Researcher: The target is a Fur family ferric uptake regulator from Rubrobacteraceae.

Target sequence: MTPDPPPGSLSRVVEKFFQLGGDLELEAVLGRMRGRGYKVTPQRLAVLEALAAERHQSLEELRGRCPEVGLATLYRTLDLLTGIGAVRRLELGDGPRYELAGDHHHHLICEACGEISEFEECPLDGAGLGRIGGFSPRAHSLEVYGRCAGCR

Starting minibinder: GKKRAKAILAEAREEIERAGDEYAQQMFEEFMRDDDADDDDDIDPEEFYAKFAEELLSLIASRRS

Structure prediction before any mutation:
Amino acid sequence: MTPDPPPGSLSRVVEKFFQLGGDLELEAVLGRMRGRGYKVTPQRLAVLEALAAERHQSLEELRGRCPEVGLATLYRTLDLLTGIGAVRRLELGDGPRYELAGDHHHHLICEACGEISEFEECPLDGAGLGRIGGFSPRAHSLEVYGRCAGCR
Amino acid sequence: GKKRAKAILAEAREEIERAGDEYAQQMFEEFMRDDDADDDDDIDPEEFYAKFAEELLSLIASRRS
Repeated sequence: MTPDPPPGSLSRVVEKFFQLGGDLELEAVLGRMRGRGYKVTPQRLAVLEALAAERHQSLEELRGRCPEVGLATLYRTLDLLTGIGAVRRLELGDGPRYELAGDHHHHLICEACGEISEFEECPLDGAGLGRIGGFSPRAHSLEVYGRCAGCR
Repeated sequence: GKKRAKAILAEAREEIERAGDEYAQQMFEEFMRDDDADDDDDIDPEEFYAKFAEELLSLIASRRS
């Protein structure tokens, strides 16, 4: 049995992405990075590993999960991942939150307390997007703002 | 360029120090010490540094009563 791989190694990131399950694949993210001219570095893999640990993480929480990555490098990596669509940035009143983007992620955001809930069923299924000019949808996100049951 | 980006950050530094927010000041100093981000030749330093400075100033504003 091999020792646990170090943080930020490819093997460790693969394990974390597998634990997430669902519609986001590590190889697709790495391919998009390379296709846009971005290098895949150990520091950037460490950030991806940190993102895979939980959803809706603040910059502070992510920094705590990958302390070997400098702050500017962390921020830079989050920015490039957001730009290629691998990370979703959610704006809350006390600052942004980051999470790995799936193909179909939907958020309910409480404007009173900031609670974020997710739902899997896509309200756009059956909306006929593929019938519009032969469009082939790949991904979308939907953010709905309101009040949770506790704040209604 | 990098010189202009650092000038933008110097102006933001004064606002951060004037606000007296120790957390934001610590984050700014840690950000400035991390020159390893410049190893990545796909960075536009002016846009990158200015964006971080603006987000720190926004954080300070959200924390003030």

Modeller: All structures and binding effects here are computed, not measured.

Researcher: If the binder carried D38N/I43T/S58A, would its binding get stronger?

Modeller: Yes, it is predicted to get stronger. The starting design has no reliable placement, whereas this one docks. In the binder's loop, T43 hydrogen-bonds to target R76, which isoleucine's side chain cannot do, and N38 grazes the same arginine. A58, in helix 3, makes no lasting contact. The credit can't be divided, and all three enter the template, our best design so far.

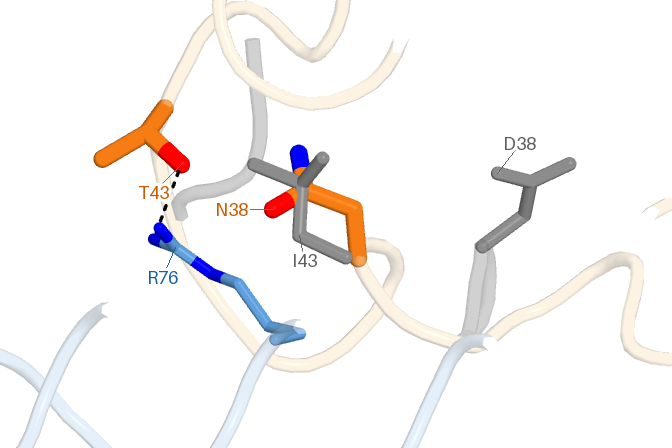
Binder swaps I43T and D38N near target R76, with old side chains gray, new ones orange and target residues blue. Each close-up shows one of several predicted models, with close polar atoms joined by dashes; the description keeps to bonds found in a majority of the models.

Researcher: Does Y23F/D34S/F48K gain or lose affinity?

Modeller: It loses a great deal of predicted affinity and no longer docks convincingly. In the template's helix 2, Y23 hydrogen-bonds to target E60, and D34 to target T73 and the A72 and T73 backbone. F48, in helix 3, rests against target A72, Y75 and R76. Removing a hydroxyl, a carboxylate and a ring together leaves the cause open.

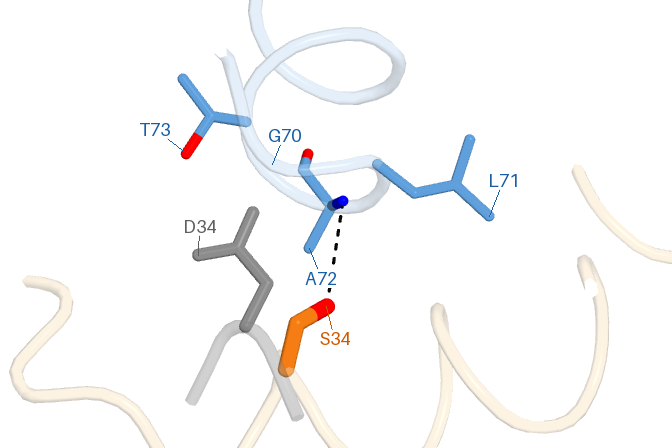
D34S beside target G70, L71, A72 and T73.

Researcher: What happens to binding with D34E/E55K?

Modeller: It likely falls sharply, and no dependable pose remains. Glutamate keeps D34's charge but may be too long for those backbone hydrogen bonds. In helix 3, E55 hydrogen-bonds to target Y75 and pairs with target R89, which lysine could repel. The template stays.

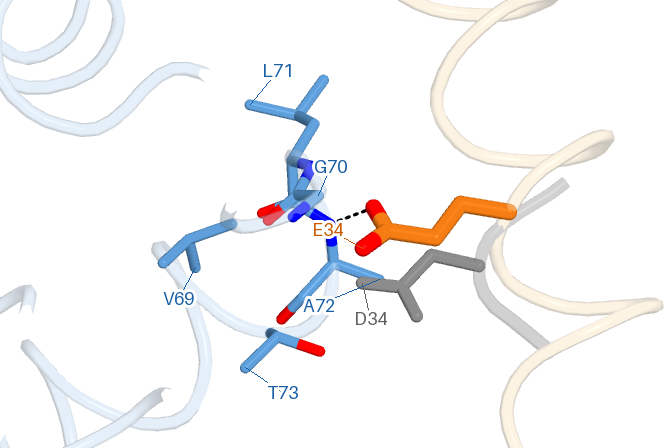
D34E beside the target stretch from V69 to T73.

Researcher: What's the verdict on D35M?

Modeller: Unfavourable, with weaker predicted binding and an uncertain placement, so it is set aside. D35, in helix 2, has no persistent target contact in this template, so the contacts don't explain the loss.

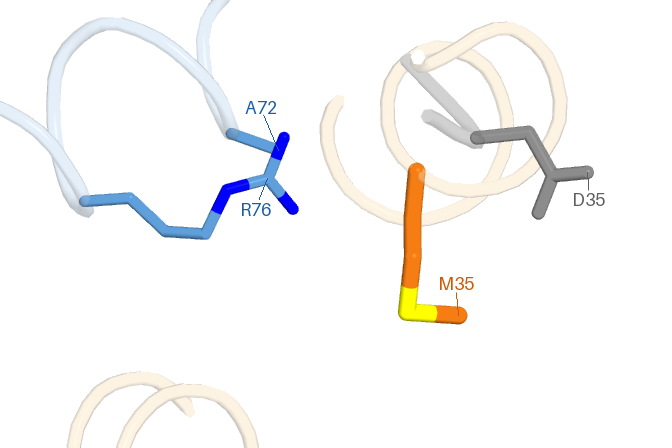
D35M near target A72 and R76.

Researcher: What is the expected effect of D39P/S62R?

Modeller: It is expected to enhance binding. In helix 3, S62 only brushes target G93, while the longer arginine lies against target D94 and G95. Loop position 39 stays off the target, though proline may stiffen the loop. The pose shifts: binder D35 forms a salt bridge with target R76, and binder D40 replaces D41 as the partner of target R44. Both swaps are carried forward.

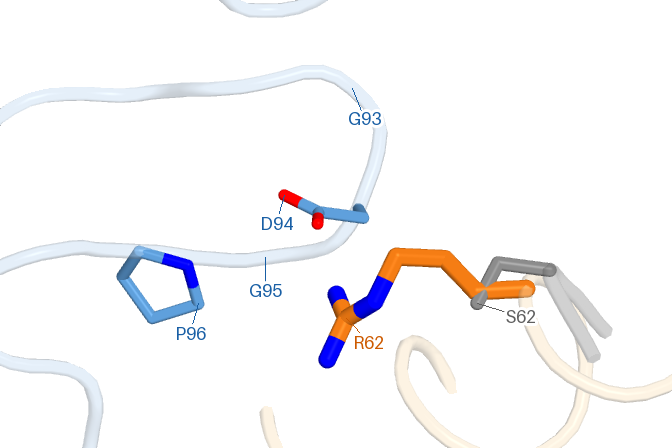
S62R beside the target loop G93 to G95, and P96.

Researcher: Is binding impaired by F48Y/F52H?

Modeller: Yes, severely, in the prediction. Both helix 3 phenylalanines lie against target Y75. H52 keeps that contact, but Y48 leaves it, touching target R76 and D79, and binder T43 loses its hydrogen bond. More polar rings may suit this patch less well, though neither swap is isolated.

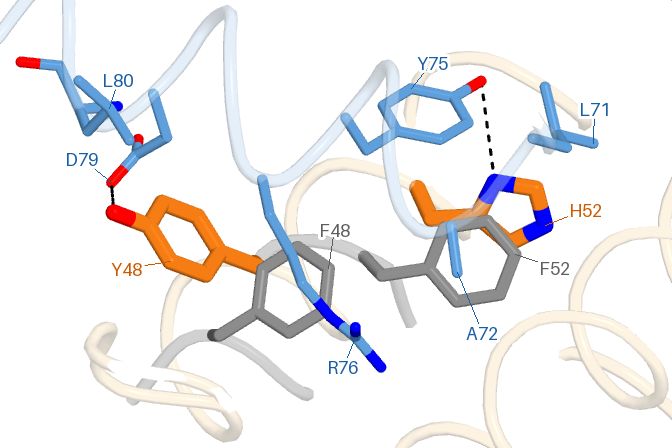
F48Y and F52H among target L71, Y75, R76 and D79.

Researcher: Would E30G/F31G make binding stronger?

Modeller: No, it is predicted to weaken greatly, with no trustworthy pose. In helix 2, E30 forms a salt bridge with target R63, and F31 covers target L71 and A72. Glycines remove both side chains and may also loosen the helix.

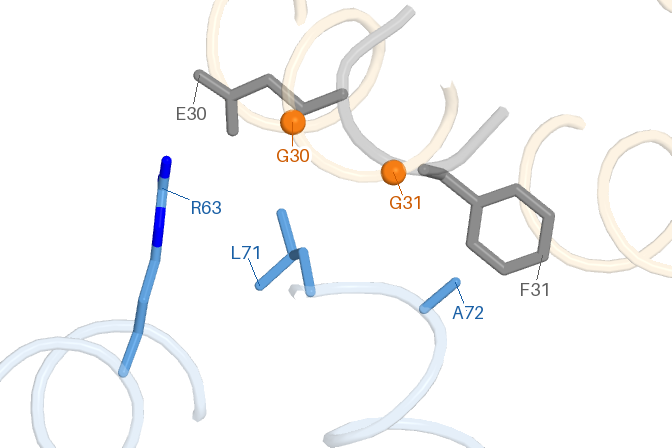
E30G and F31G near target R63, L71 and A72.

Researcher: Does L9A gain or lose against the template?

Modeller: It gains predicted affinity and becomes the template. Position 9, in helix 1, stays clear of the target either way, so the effect is presumably indirect, perhaps through how the helices settle. Binder F31 now reaches target Y75, F48 reaches target D79, and N38 makes a backbone hydrogen bond with target R76. Binder T43's hydrogen bond disappears, so it seems dispensable.

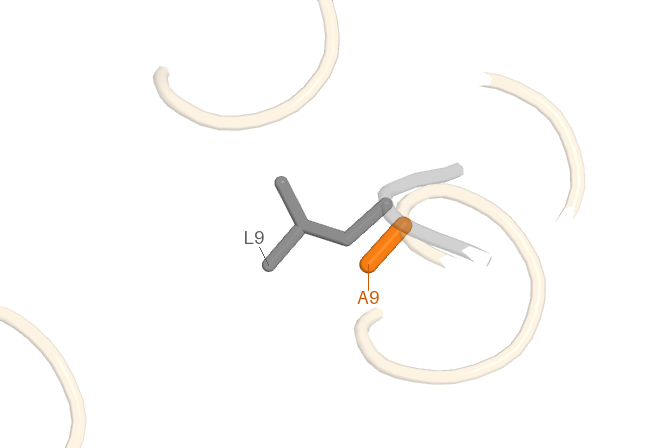
L9A, with no target residue near enough to draw.

Researcher: What happens with E30Y/D35A/D42F/T43N?

Modeller: Binding likely drops steeply. Binder E30, D35 and D42 form salt bridges with target R63, R76 and R44 respectively, and all three go. Loop residue D42 also hydrogen-bonds to the target K39 backbone and, like T43, touches target Y38. F42 instead sits against target A72 and R76, while N43 only skims R76. Stripping so much acid from a basic surface probably costs more than the new packing returns.

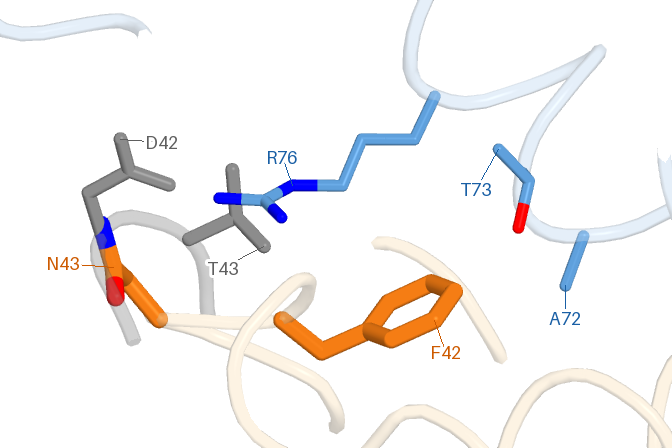
D42F and T43N near target A72, T73 and R76, with the old binder overlaid on the new pose.

Researcher: And the verdict on D40N/R62E?

Modeller: Unfavourable, with much weaker modelled binding. Loop residue D40 bridges target R44 and R76, whereas neutral asparagine hardly reaches R44. E62 still touches the target's loop but brings a negative charge beside its D94. Either change in charge could be responsible.

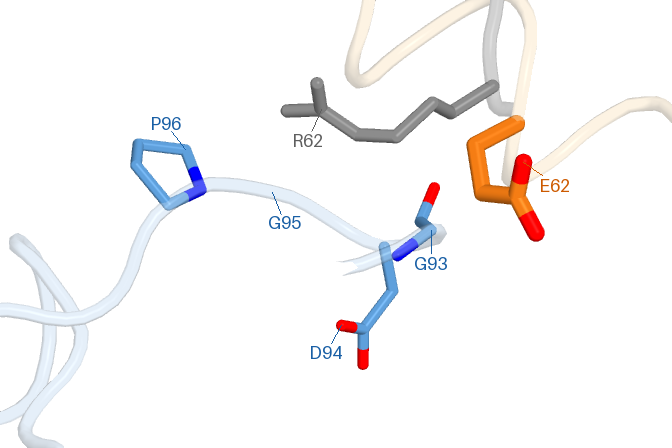
R62E beside target G93, D94, G95 and P96.

Researcher: What effect is expected from K51Y?

Modeller: It is expected to diminish binding greatly. K51, in helix 3, lies against target Y75 and forms a salt bridge with target D79. Tyrosine keeps only the Y75 contact, and binder D40 also loses its bridge to target R76. This single swap suggests that the positive charge facing D79 matters.

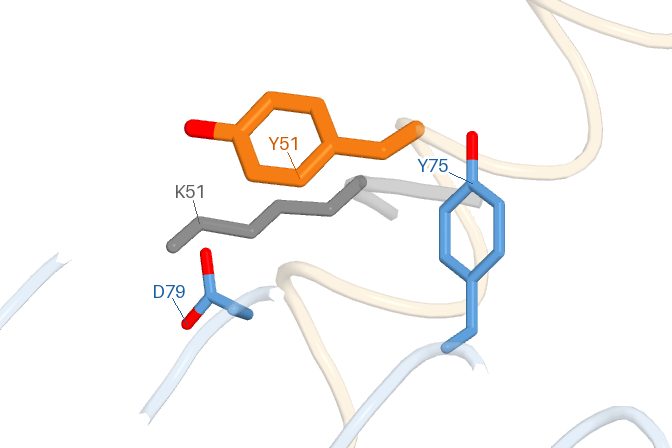
K51Y beside target Y75 and D79.

Researcher: Does D34S on its own impair binding?

Modeller: Yes, predicted binding is impaired. Serine hydrogen-bonds to the backbone of target L71 and A72 but gives up T73, and the binder's loop contacts rearrange. Aspartate seems well suited to capping the start of this target helix, where exposed backbone NH groups welcome a negative charge. D34 stays.

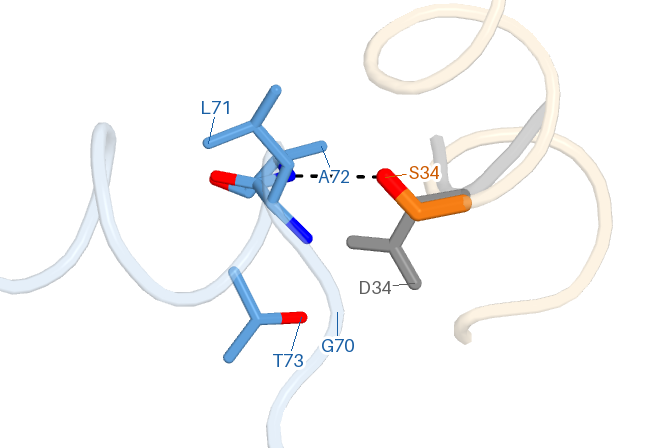
D34S against target G70, L71, A72 and T73.

Researcher: Would Q26R/D41G/E55Y strengthen binding?

Modeller: No, it is predicted to weaken drastically, leaving no credible pose. Q26, in helix 2, has no regular target contact. Loop residue D41 pairs with target K39, and glycine removes that charge while adding flexibility. Y55 cannot keep E55's bridge to target R89. Which swap does the damage is unresolved.

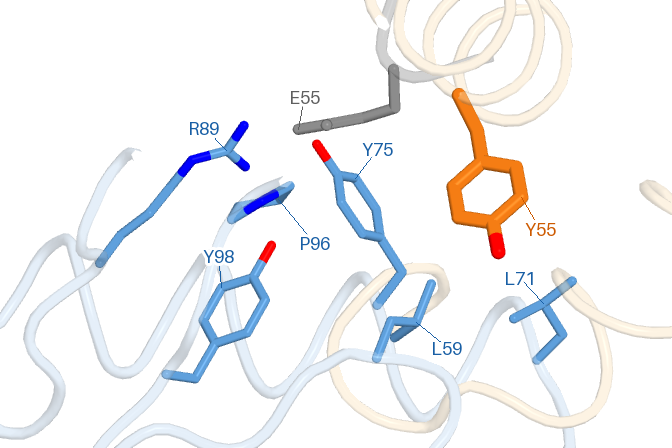
E55Y near target L59, Y75, R89 and P96, with the variant overlaid on the earlier pose.

Researcher: Is affinity gained or lost with E17K/D35M/F52Y/E55Y?

Modeller: Gained, by prediction, and all four join the template. Y55 trades glutamate's polar contacts for packing against target L59, Y75 and P96, a surface that suits a broad ring. M35 exchanges the bridge to target R76 for packing on it and A72. Y52 keeps phenylalanine's contacts with target L71 and Y75, while K17, in helix 1, stays off the target. Binder R62 now pairs with target E91. D35M and E55Y each appeared in a losing variant, so their value probably depends on the surrounding sequence.

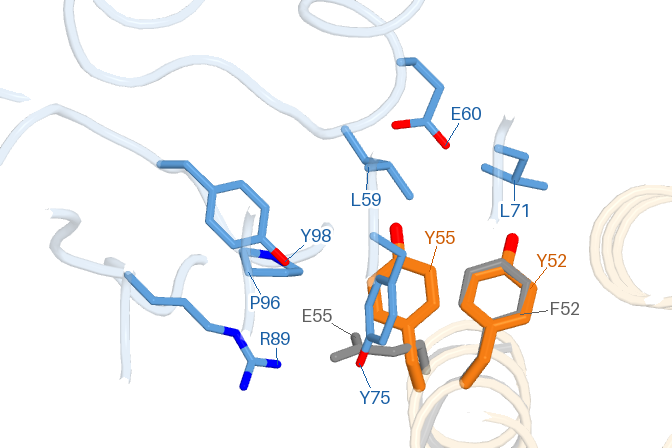
E55Y and F52Y among target L59, L71, Y75, R89 and P96.

Researcher: What happens to binding with Y23Q/Y52L/L59Q?

Modeller: It likely goes far down. Binder Y23 only grazes target E60, and binder L59, in helix 3, grazes target D94 and G95, but Y52 sits against target L71 and Y75. None of the replacements holds a contact. The lost ring at 52 is a plausible cause, though not isolated.

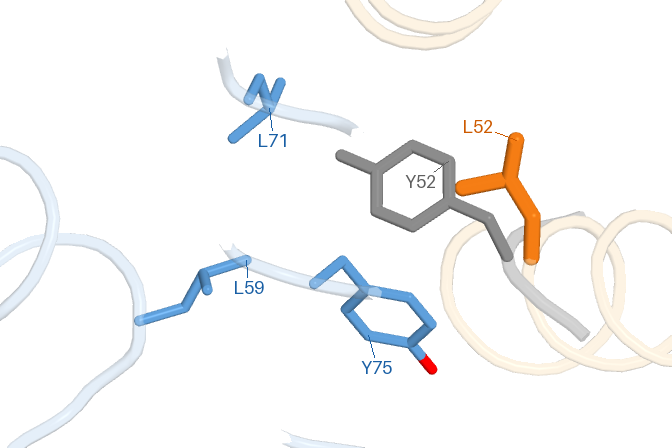
Y52L near target L59, L71 and Y75.

Researcher: What's the verdict on Y23H/N38D/D42Q/E47K?

Modeller: Unfavourable, with weaker computed binding, despite attractive new pairs. Binder D38 bridges to target R76, and K47, in helix 3, turns a like-charge encounter with target D79 into a salt bridge. H23 skims target E60 as tyrosine does. However, Q42 loses aspartate's hold on target Y38, K39 and R44, and binder D40 and D41 each lose a bridge. The disturbed loop probably outweighs the gains.

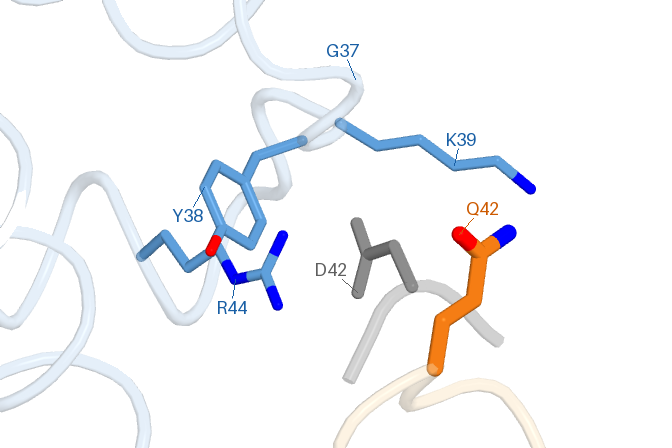
D42Q near target G37, Y38, K39 and R44.

Researcher: What is the expected effect of F31L/F48Y?

Modeller: It is expected to diminish binding heavily. F31 spans target L71, A72 and Y75, but the smaller leucine reaches only A72. Y48 keeps its packing and adds a hydrogen bond to target D79, while binder D34 loses one to target T73. Reduced hydrophobic cover may be the cost, although both variants carrying F48Y fare badly, so neither swap is cleared.

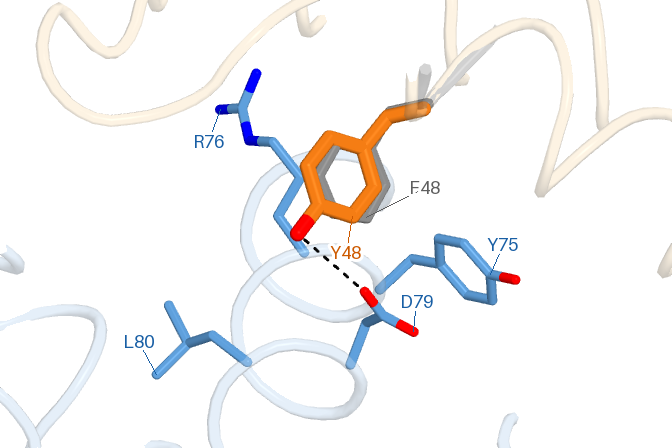
F48Y among target Y75, R76, D79 and L80.

Researcher: Which design is best overall?

Modeller: The template formed by E17K/D35M/F52Y/E55Y, which also carries L9A, D38N, D39P, I43T, S58A and S62R. It has a confident modelled interface and far better predicted binding than the start.

Final sequence: GKKRAKAIAAEAREEIKRAGDEYAQQMFEEFMRDMDANPDDDTDPEEFYAKYAEYLLALIARRRS

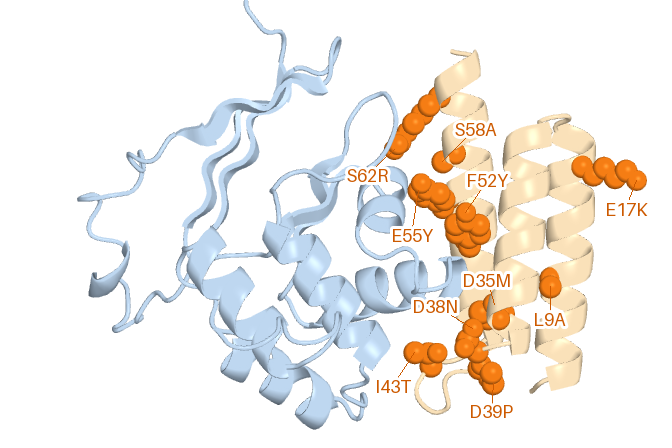
The final complex, with the target pale blue, the binder pale orange and side chains that differ from the start as orange spheres.

Researcher: What does this target want from a binder?

Modeller: The predictions favour aromatic binder residues, F31, F48, Y52 and Y55, gathered around target Y75 and covering neighbours such as L59, L71, A72 and P96, with M35 alongside. They favour aspartate at binder position 34 to cap the target helix at A72 and T73.

Around that centre, they favour complementary charges: binder E30 for target R63, the D40, D41 and D42 loop for target K39, R44 and R76, binder K51 for target D79, and binder R62 near target E91.

They disfavour shrinking the aromatic side chains, replacing F48 or D34, neutralizing the acidic loop and removing K51's charge. The evidence is most direct for D34 and K51, each swapped alone; the rest comes from combined swaps, where a new hydrogen bond or salt bridge does not guarantee a predicted gain.